# Mutating a minibinder against a bacterial mRNA interferase

The target was a bacterial mRNA interferase.

Target sequence: MTTPPKSGDVYLADFEPTRGSEQGRKRPVVVFQNINLAGFTSTRLCVPLTSNLNRRGLPGTCSIRKGEAGLPQESVALAFQMRAMDISRFEKRYGRLSQESLEQVANAILNALGISFD

Starting minibinder: NVLSEEEAEKRFKKFMKKMKKTAKELKKQLKKSKGNPEKQKEAEEEAAVKKEAYDAVANVLFGVKDFSFDKYLQ

The predicted pose of the binder on its target:
């Protein structure tokens, strides 16, 4: 990996190498980098994506259009499932979100933290 | 759509209030987990996620580049 994962990048991530039950799921994630710690950590905040559109409209979610960041399907960012992950879990890079979409995911993170401005 | 300066300030104040409350709650959780390695690991993992989340939102939505949630965990 010649370029470290940056905020707005979308990677396929290995969420859990399961040890004897259902296969750990590889899911696309939106990555957020802590710019104050750039170069000092290999951990990133990750927001998983799903193509299950029944998840649209829930607090702590936002939609990402088909094709954005190289995603093959319309996706929903599930900020309430955010977690810190080591970059060693990142595989294929799909691409990078627009600034507008990145801000929408950040708003979903706010909602997952229990903050609403409406 | 562009927020008024007043609305932007209100949103940042609400963000800061919630962030400080979260930090206070996490400090209590970390203290209560002393002597229990499994609970301490859980509390530290939650703190790491919250640190990254608050730092990320401060940067992306409010433009604060030197924001550090860790300062409020001290």
């Amino acid at each position: 990996m010649t370029t470290p994962p940056k905020s707005g990048d979308v990677y396929l991530a290995d969420f859990e190498p399961t040890r004897g039950s259902e296969q750990g799921r590889k899911r696309p994630v939106v990555v957020f980098q802590n710019i104050n710690l750039a170069g000092f950590t290999s951990t990133r905040l990750c927001v998983p994506l799903t193509s299950n559109l029944n998840r649209r409209g829930l607090p702590g979610t936002c939609s990402i259009r088909k094709g954005e960041a190289g995603l093959p399907q319309e996706s929903v960012a599930l900020a309430f499932q955010m977690r810190a992950m080591d970059i060693s879990r990142f595989e294929k890079r799909y691409g990078r979100l627009s600034q507008e979409s990145l801000e929408q995911v950040a708003n979903a993170i706010l909602n997952a933290l229990g903050i609403s401005f409406d | 759509n562009v927020l008024s300066e007043e609305e932007a300030e209100k949103r940042f104040k609400k963000f800061m209030k919630k962030m400080k409350k979260t930090a206070k709650e996490l400090k209590k959780q970390l203290k209560k987990s002393k002597g229990n390695p499994e609970k301490q690991k859980e509390a530290e993992e939650e703190a790491a996620v919250k640190k990254e989340a608050y730092d990320a939102v401060a940067n992306v939505l409010f433009g604060v580049k030197d924001f550090s949630f860790d300062k409020y965990l001290q």

The structures and binding effects that follow were computed, and experiments would be needed to confirm them.

## 1. K10R and V57L

Our first variant combined K10R, in the binder's first helix, with V57L, in its second, and it scored above the starting design. Lys10 had made no steady contact, whereas arginine hydrogen-bonded to the backbone of target Phe117. Leucine kept valine's contacts with target Ile109 and Leu110 and also reached Ala106, plausibly filling this hydrophobic patch better. Either mutation could have supplied the gain, and both went forward in the new parent.

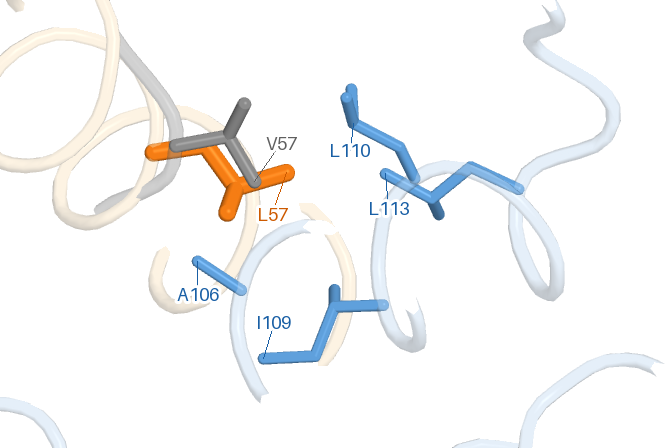
V57L beside target Ala106, Ile109, Leu110 and Leu113, with the old side chain gray, the new one orange and the target's residues blue. The close-ups each come from a single predicted structure, whose polar contacts are dashed; the text counts only contacts that most of the models share.

## 2. N59Q and L61F

Pairing N59Q with L61F, both in the second helix, was computed to be unfavorable. Glutamine added contact with target Asn34 and a hydrogen bond to the Ile35 backbone, while phenylalanine added target Asn107 to leucine's Ala106 and Leu110. However, binder Asp55 and the Phe67 backbone lost their hydrogen bonds to target Asn34 and Asn36, respectively. The local gains may have come at the expense of the surrounding fit, and we kept the parent.

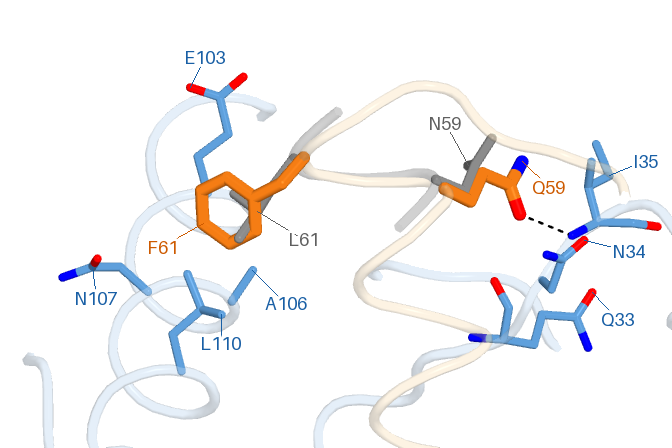
L61F and N59Q with target Asn34, Ile35, Ala106, Asn107 and Leu110.

## 3. E7S and L57D

With E7S and L57D, the variant came out far behind in the prediction. It could not be placed on the target with confidence. Binder Glu7, in the first helix, had only grazed target Phe117, but Leu57 had rested against Ala106, Ile109 and Leu110. Burying a charge among nonpolar side chains is costly, so aspartate was the likelier culprit, although it was not tested alone.

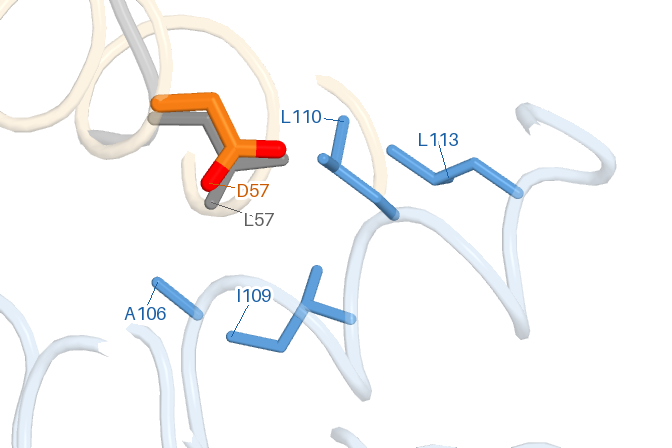
L57D, overlaid on the parent's pose, near target Ala106, Ile109, Leu110 and Leu113.

## 4. Y54Q

The single mutation Y54Q was predicted to make binding much weaker. From the second helix, tyrosine had lain against target Leu113, which glutamine hardly reached. Farther away, the backbone of binder Lys65 lost its hydrogen bond to target Asn36. A flexible, polar side chain was apparently a poor substitute for a broad ring against leucine.

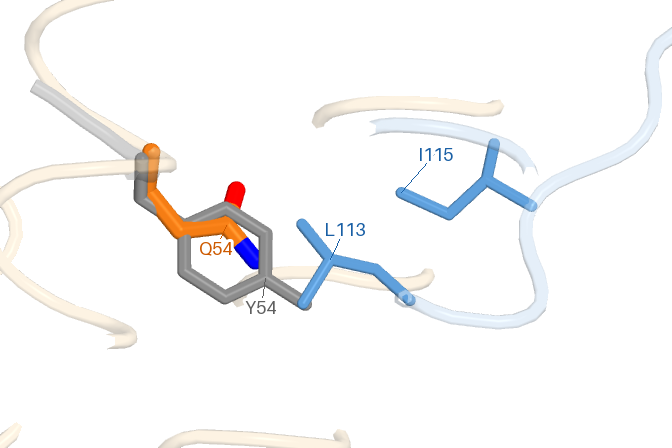
Y54Q beside target Leu113 and Ile115.

## 5. K14E and F67W

Next came K14E with F67W, which scored below the parent. In the first helix, Lys14 had touched target Ser116 and Phe117 and hydrogen-bonded to the Ser116 backbone; glutamate kept only the Phe117 contact. In the binder's final loop, tryptophan lost the backbone hydrogen bond that Phe67 had made to target Asn36. Either the charge reversal or the larger ring could have been responsible.

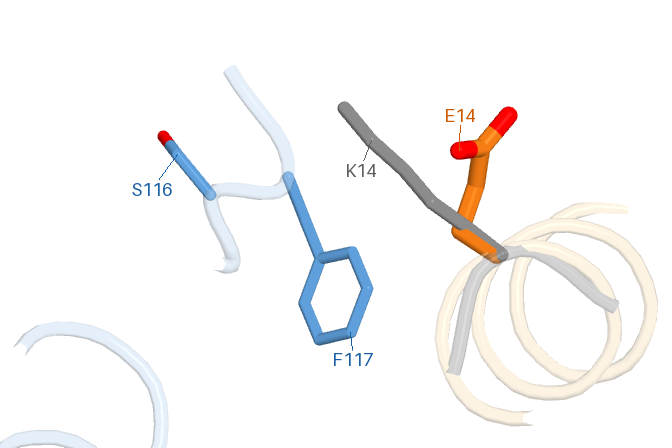
K14E beside target Ser116 and Phe117.

## 6. E52F and V60M

E52F and V60M, both in the second helix, together scored about level with the parent. Phenylalanine retained glutamate's contacts with target Thr43 and Leu45 and added Asn34, while methionine met the same Phe32 and Leu102 as valine had. Binder Ala56, meanwhile, lost touch with target Phe32. The extra bulk brought no net benefit, and neither mutation was kept.

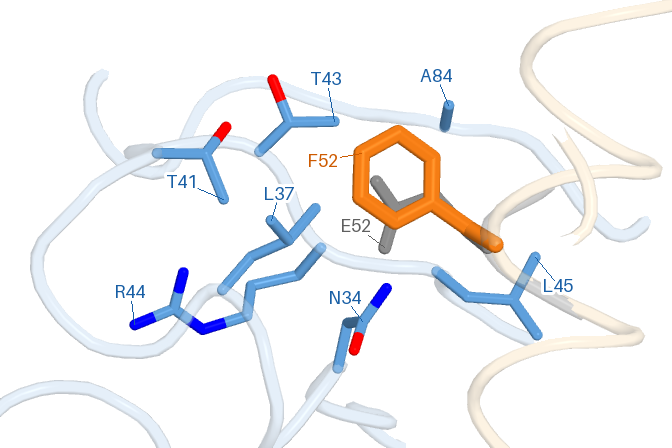
E52F among target Asn34, Thr43, Arg44, Leu45 and Ala84.

## 7. E52L

E52L on its own was computed to be roughly neutral. Leucine gave up target Thr43, kept Leu45 and gained Arg44 and Ala84. Its neighbor, binder Ala53, lost contact with target Leu45 and Met82, so the packing seemed to have been redistributed with little overall gain.

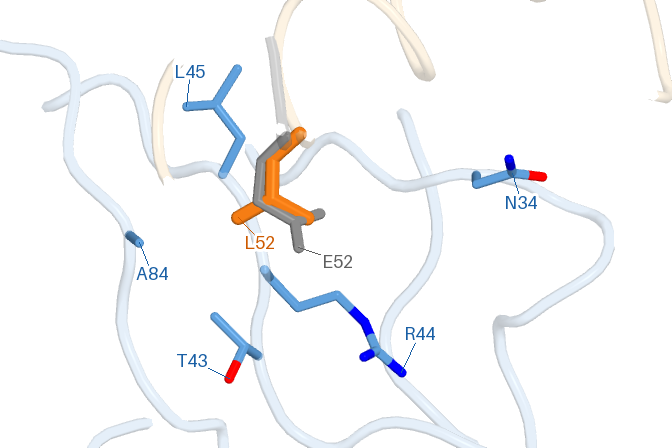
E52L with target Asn34, Thr43, Arg44, Leu45 and Ala84.

## 8. F67M

Predicted binding was essentially unchanged by F67M. Methionine preserved this loop position's hydrogen bond to target Asn36. Because that bond came from the binder's backbone, it presumably had no need of the ring, although the tryptophan variant suggested that not every side chain would be accommodated.

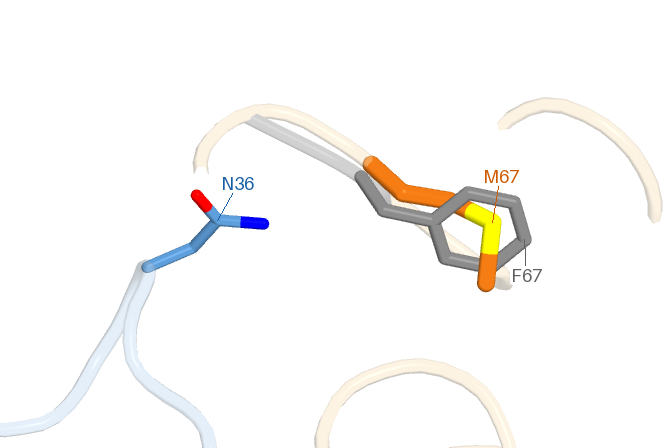
F67M next to target Asn36.

## 9. K14L and L61F

A variant carrying K14L and L61F was predicted to bind more weakly than the parent. Leucine at position 14 touched target Phe117 but could not make lysine's hydrogen bond to Ser116. Phe61 again reached target Asn107, and the binder's Phe67 backbone again lost its bond to target Asn36. Binder Phe15 and Val60 also came away from target Leu110 and Phe32, respectively. With a second setback, L61F looked suspect, but it had never been isolated.

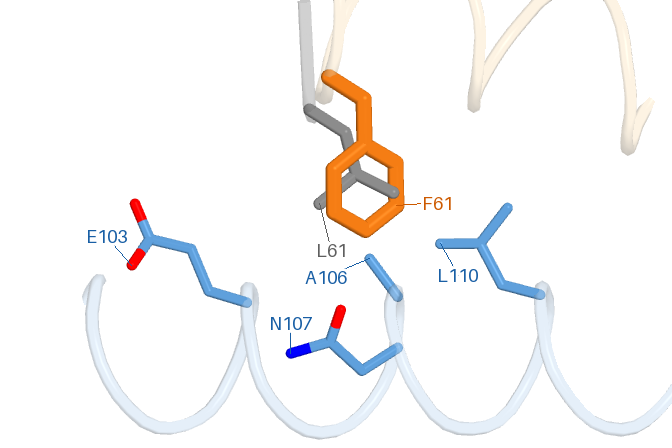
L61F beside target Glu103, Ala106, Asn107 and Leu110.

## 10. V60F

V60F came out ahead in the prediction. Valine had touched target Phe32 and Leu102; phenylalanine kept both and extended to Glu103 and Ala106. Nearby contacts shifted, with binder Asp55 leaving target Asn34 and binder Asn59 taking up packing there. Since methionine had reached no new residues in its variant, the broad, rigid ring probably mattered more than length alone. This variant became the parent.

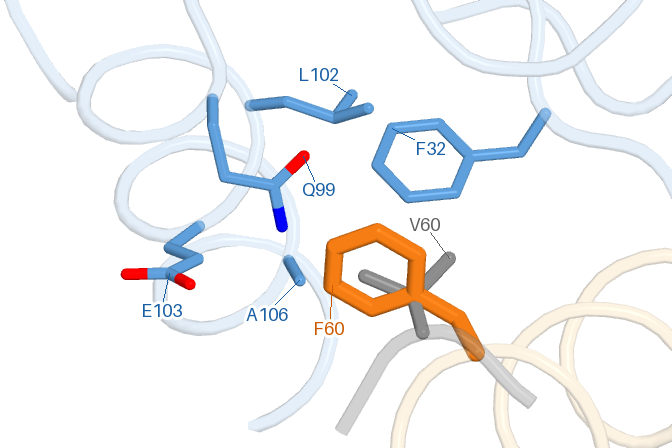
V60F among target Phe32, Gln99, Leu102, Glu103 and Ala106.

## 11. E52M

On this parent, E52M scored about the same as glutamate. Methionine held on to target Thr43 and Leu45 and added Arg44 and Ala84. But binder Ala53 lost target Leu45, and binder Asn59 lost a hydrogen bond to the target's Ile35 backbone. Those losses may have offset the wider reach, and Glu52 stayed.

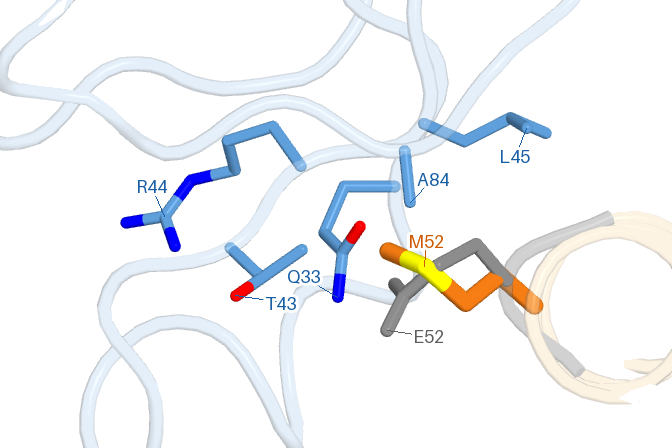
E52M with target Thr43, Arg44, Leu45 and Ala84.

## 12. K18Y

K18Y, in the first helix, came out roughly even in the prediction. Tyrosine lay against target Ile115, as lysine had, and added a hydrogen bond to the Ser116 backbone. Binder Lys14 also gained a bond to the backbone of target Asp118. Such bonds near a chain end may do little more than replace bonds to water, and the mutation was not retained.

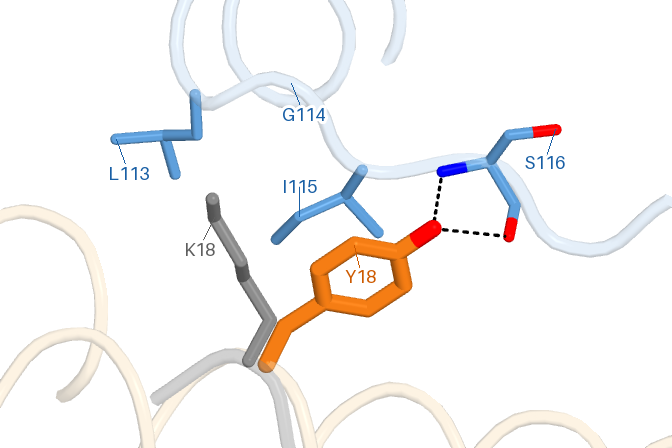
K18Y near target Leu113, Gly114, Ile115 and Ser116.

## 13. Y54F

The computed effect of Y54F was negligible. Phenylalanine sat against target Leu113 just as tyrosine had. Set beside the large penalty for glutamine, this suggested that the ring did the work and the hydroxyl was dispensable.

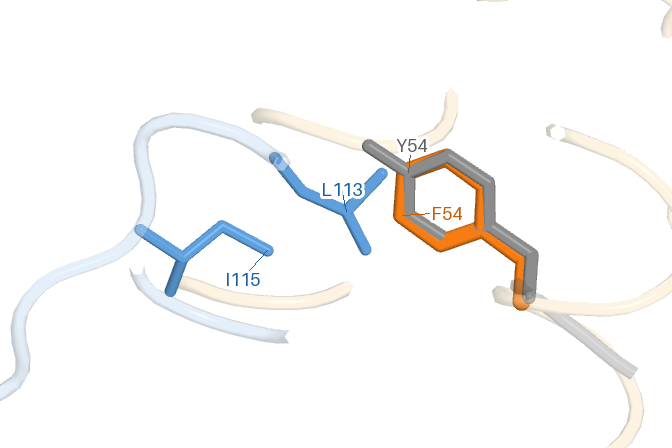
Y54F beside target Leu113 and Ile115.

## 14. K14R and E52L

Together, K14R and E52L scored on a par with the parent. Leu52 again exchanged target Thr43 for Arg44 and Ala84. Arginine touched target Phe117 but lacked lysine's hydrogen bond to Ser116, so losing that bond was unlikely by itself to explain the glutamate and leucine variants at position 14. Positive charge might have mattered more, though both of those variants had carried another mutation.

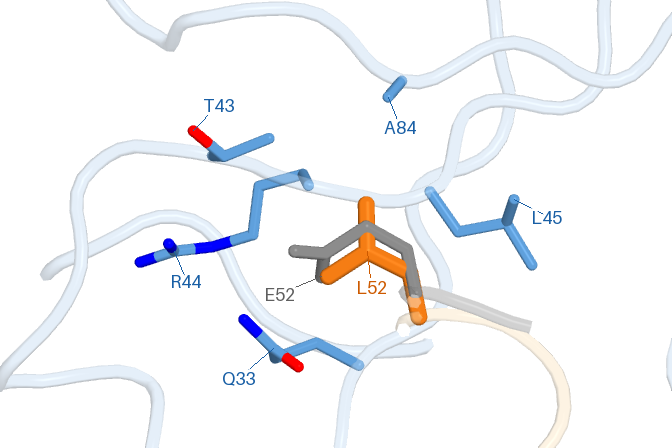
E52L, from the variant with K14R, near target Thr43, Arg44, Leu45 and Ala84.

## 15. E52L

Tried alone on the Phe60 parent, E52L was predicted to bind about as tightly as that parent. Leucine met target Arg44, Leu45 and Ala84, while binder Ala53 again lost Leu45. The resemblance to the preceding variant implied that K14R had been close to neutral too.

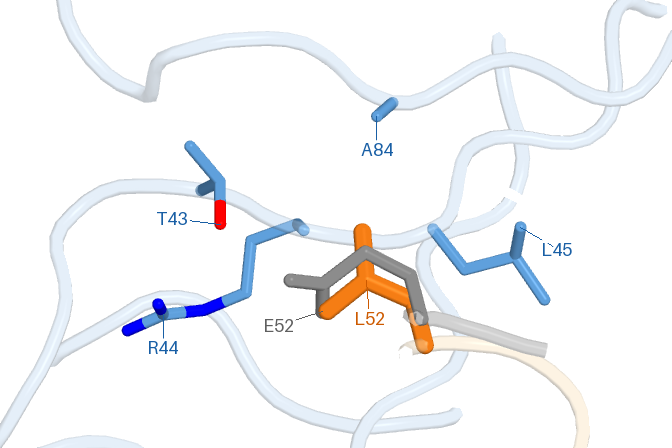
E52L with target Thr43, Arg44, Leu45 and Ala84.

## 16. V49T

V49T, in the second helix, was computed to make little difference. Threonine, similar in shape to valine, kept the contacts with target Met82 and Arg83 and added a hydrogen bond to the Ala84 backbone. The cost of taking its hydroxyl out of water may have canceled that benefit, so Val49 remained.

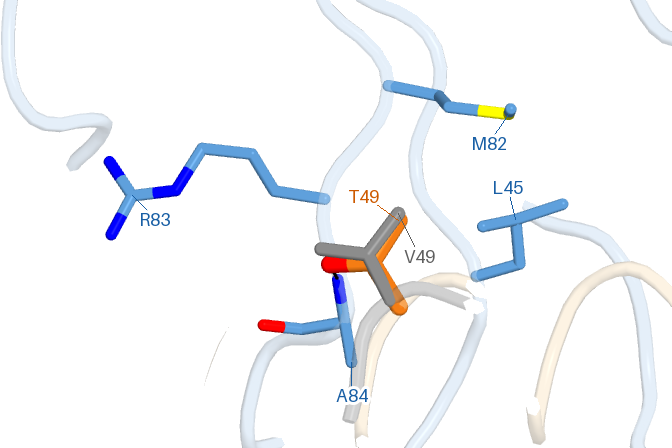
V49T among target Leu45, Met82, Arg83 and Ala84.

## 17. E52L and N59Q

The combination of E52L and N59Q scored much like the parent. Leu52 made its familiar contacts with target Arg44, Leu45 and Ala84. Gln59 kept asparagine's contact with target Asn34 and its hydrogen bond to the Ile35 backbone, while adding packing against Ile35. Its tolerance here pointed further toward L61F as the trouble in variant 2, although the parents differed.

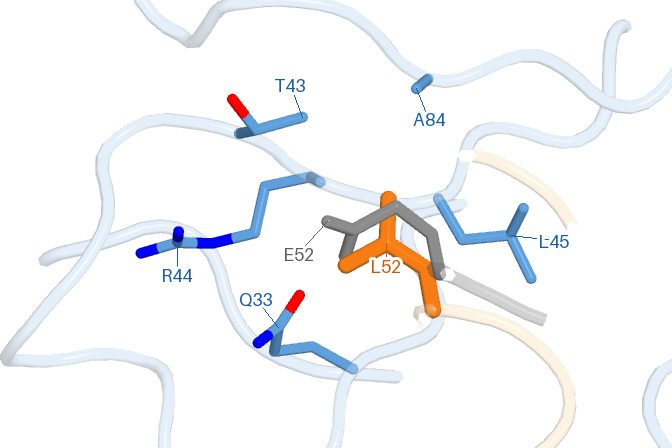
E52L, from the variant with N59Q, near target Thr43, Arg44, Leu45 and Ala84.

## What the predictions favored

The best design overall was variant 10, carrying K10R, V57L and V60F. It scored above the starting design, and its interface was modeled with confidence.

Final sequence: NVLSEEEAERRFKKFMKKMKKTAKELKKQLKKSKGNPEKQKEAEEEAAVKKEAYDALANFLFGVKDFSFDKYLQ

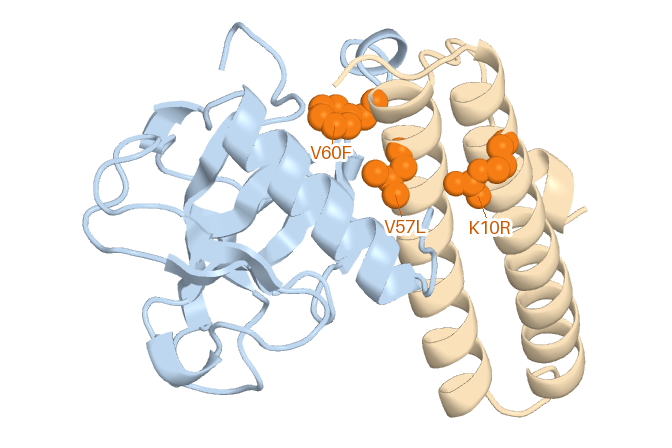
The final complex, with the target pale blue, the binder pale orange and the side chains that differ from the start as orange spheres.

Above all, the predictions favored nonpolar side chains on the binder's second helix. Phenylalanine at position 60 spanned target Phe32, Leu102, Glu103 and Ala106, and was the only mutation to help in isolation. Leucine at 57 covered target Ala106, Ile109 and Leu110, and position 54 was best served by a ring, tyrosine or phenylalanine, against target Leu113.

On the first helix, Arg10 and Lys14 reached the backbone of the target's tail, and keeping a positive charge at 14 looked prudent. Binder positions 18, 49, 52 and 59 tolerated the substitutions tried on the best design, but their extra contacts brought no clear predicted gain.

The predictions argued most strongly against glutamine at binder position 54 and, by inference, a charge at 57. Phenylalanine at 61, tryptophan at 67, and glutamate or leucine at 14 also warranted caution, although each appeared only in an unfavorable pair.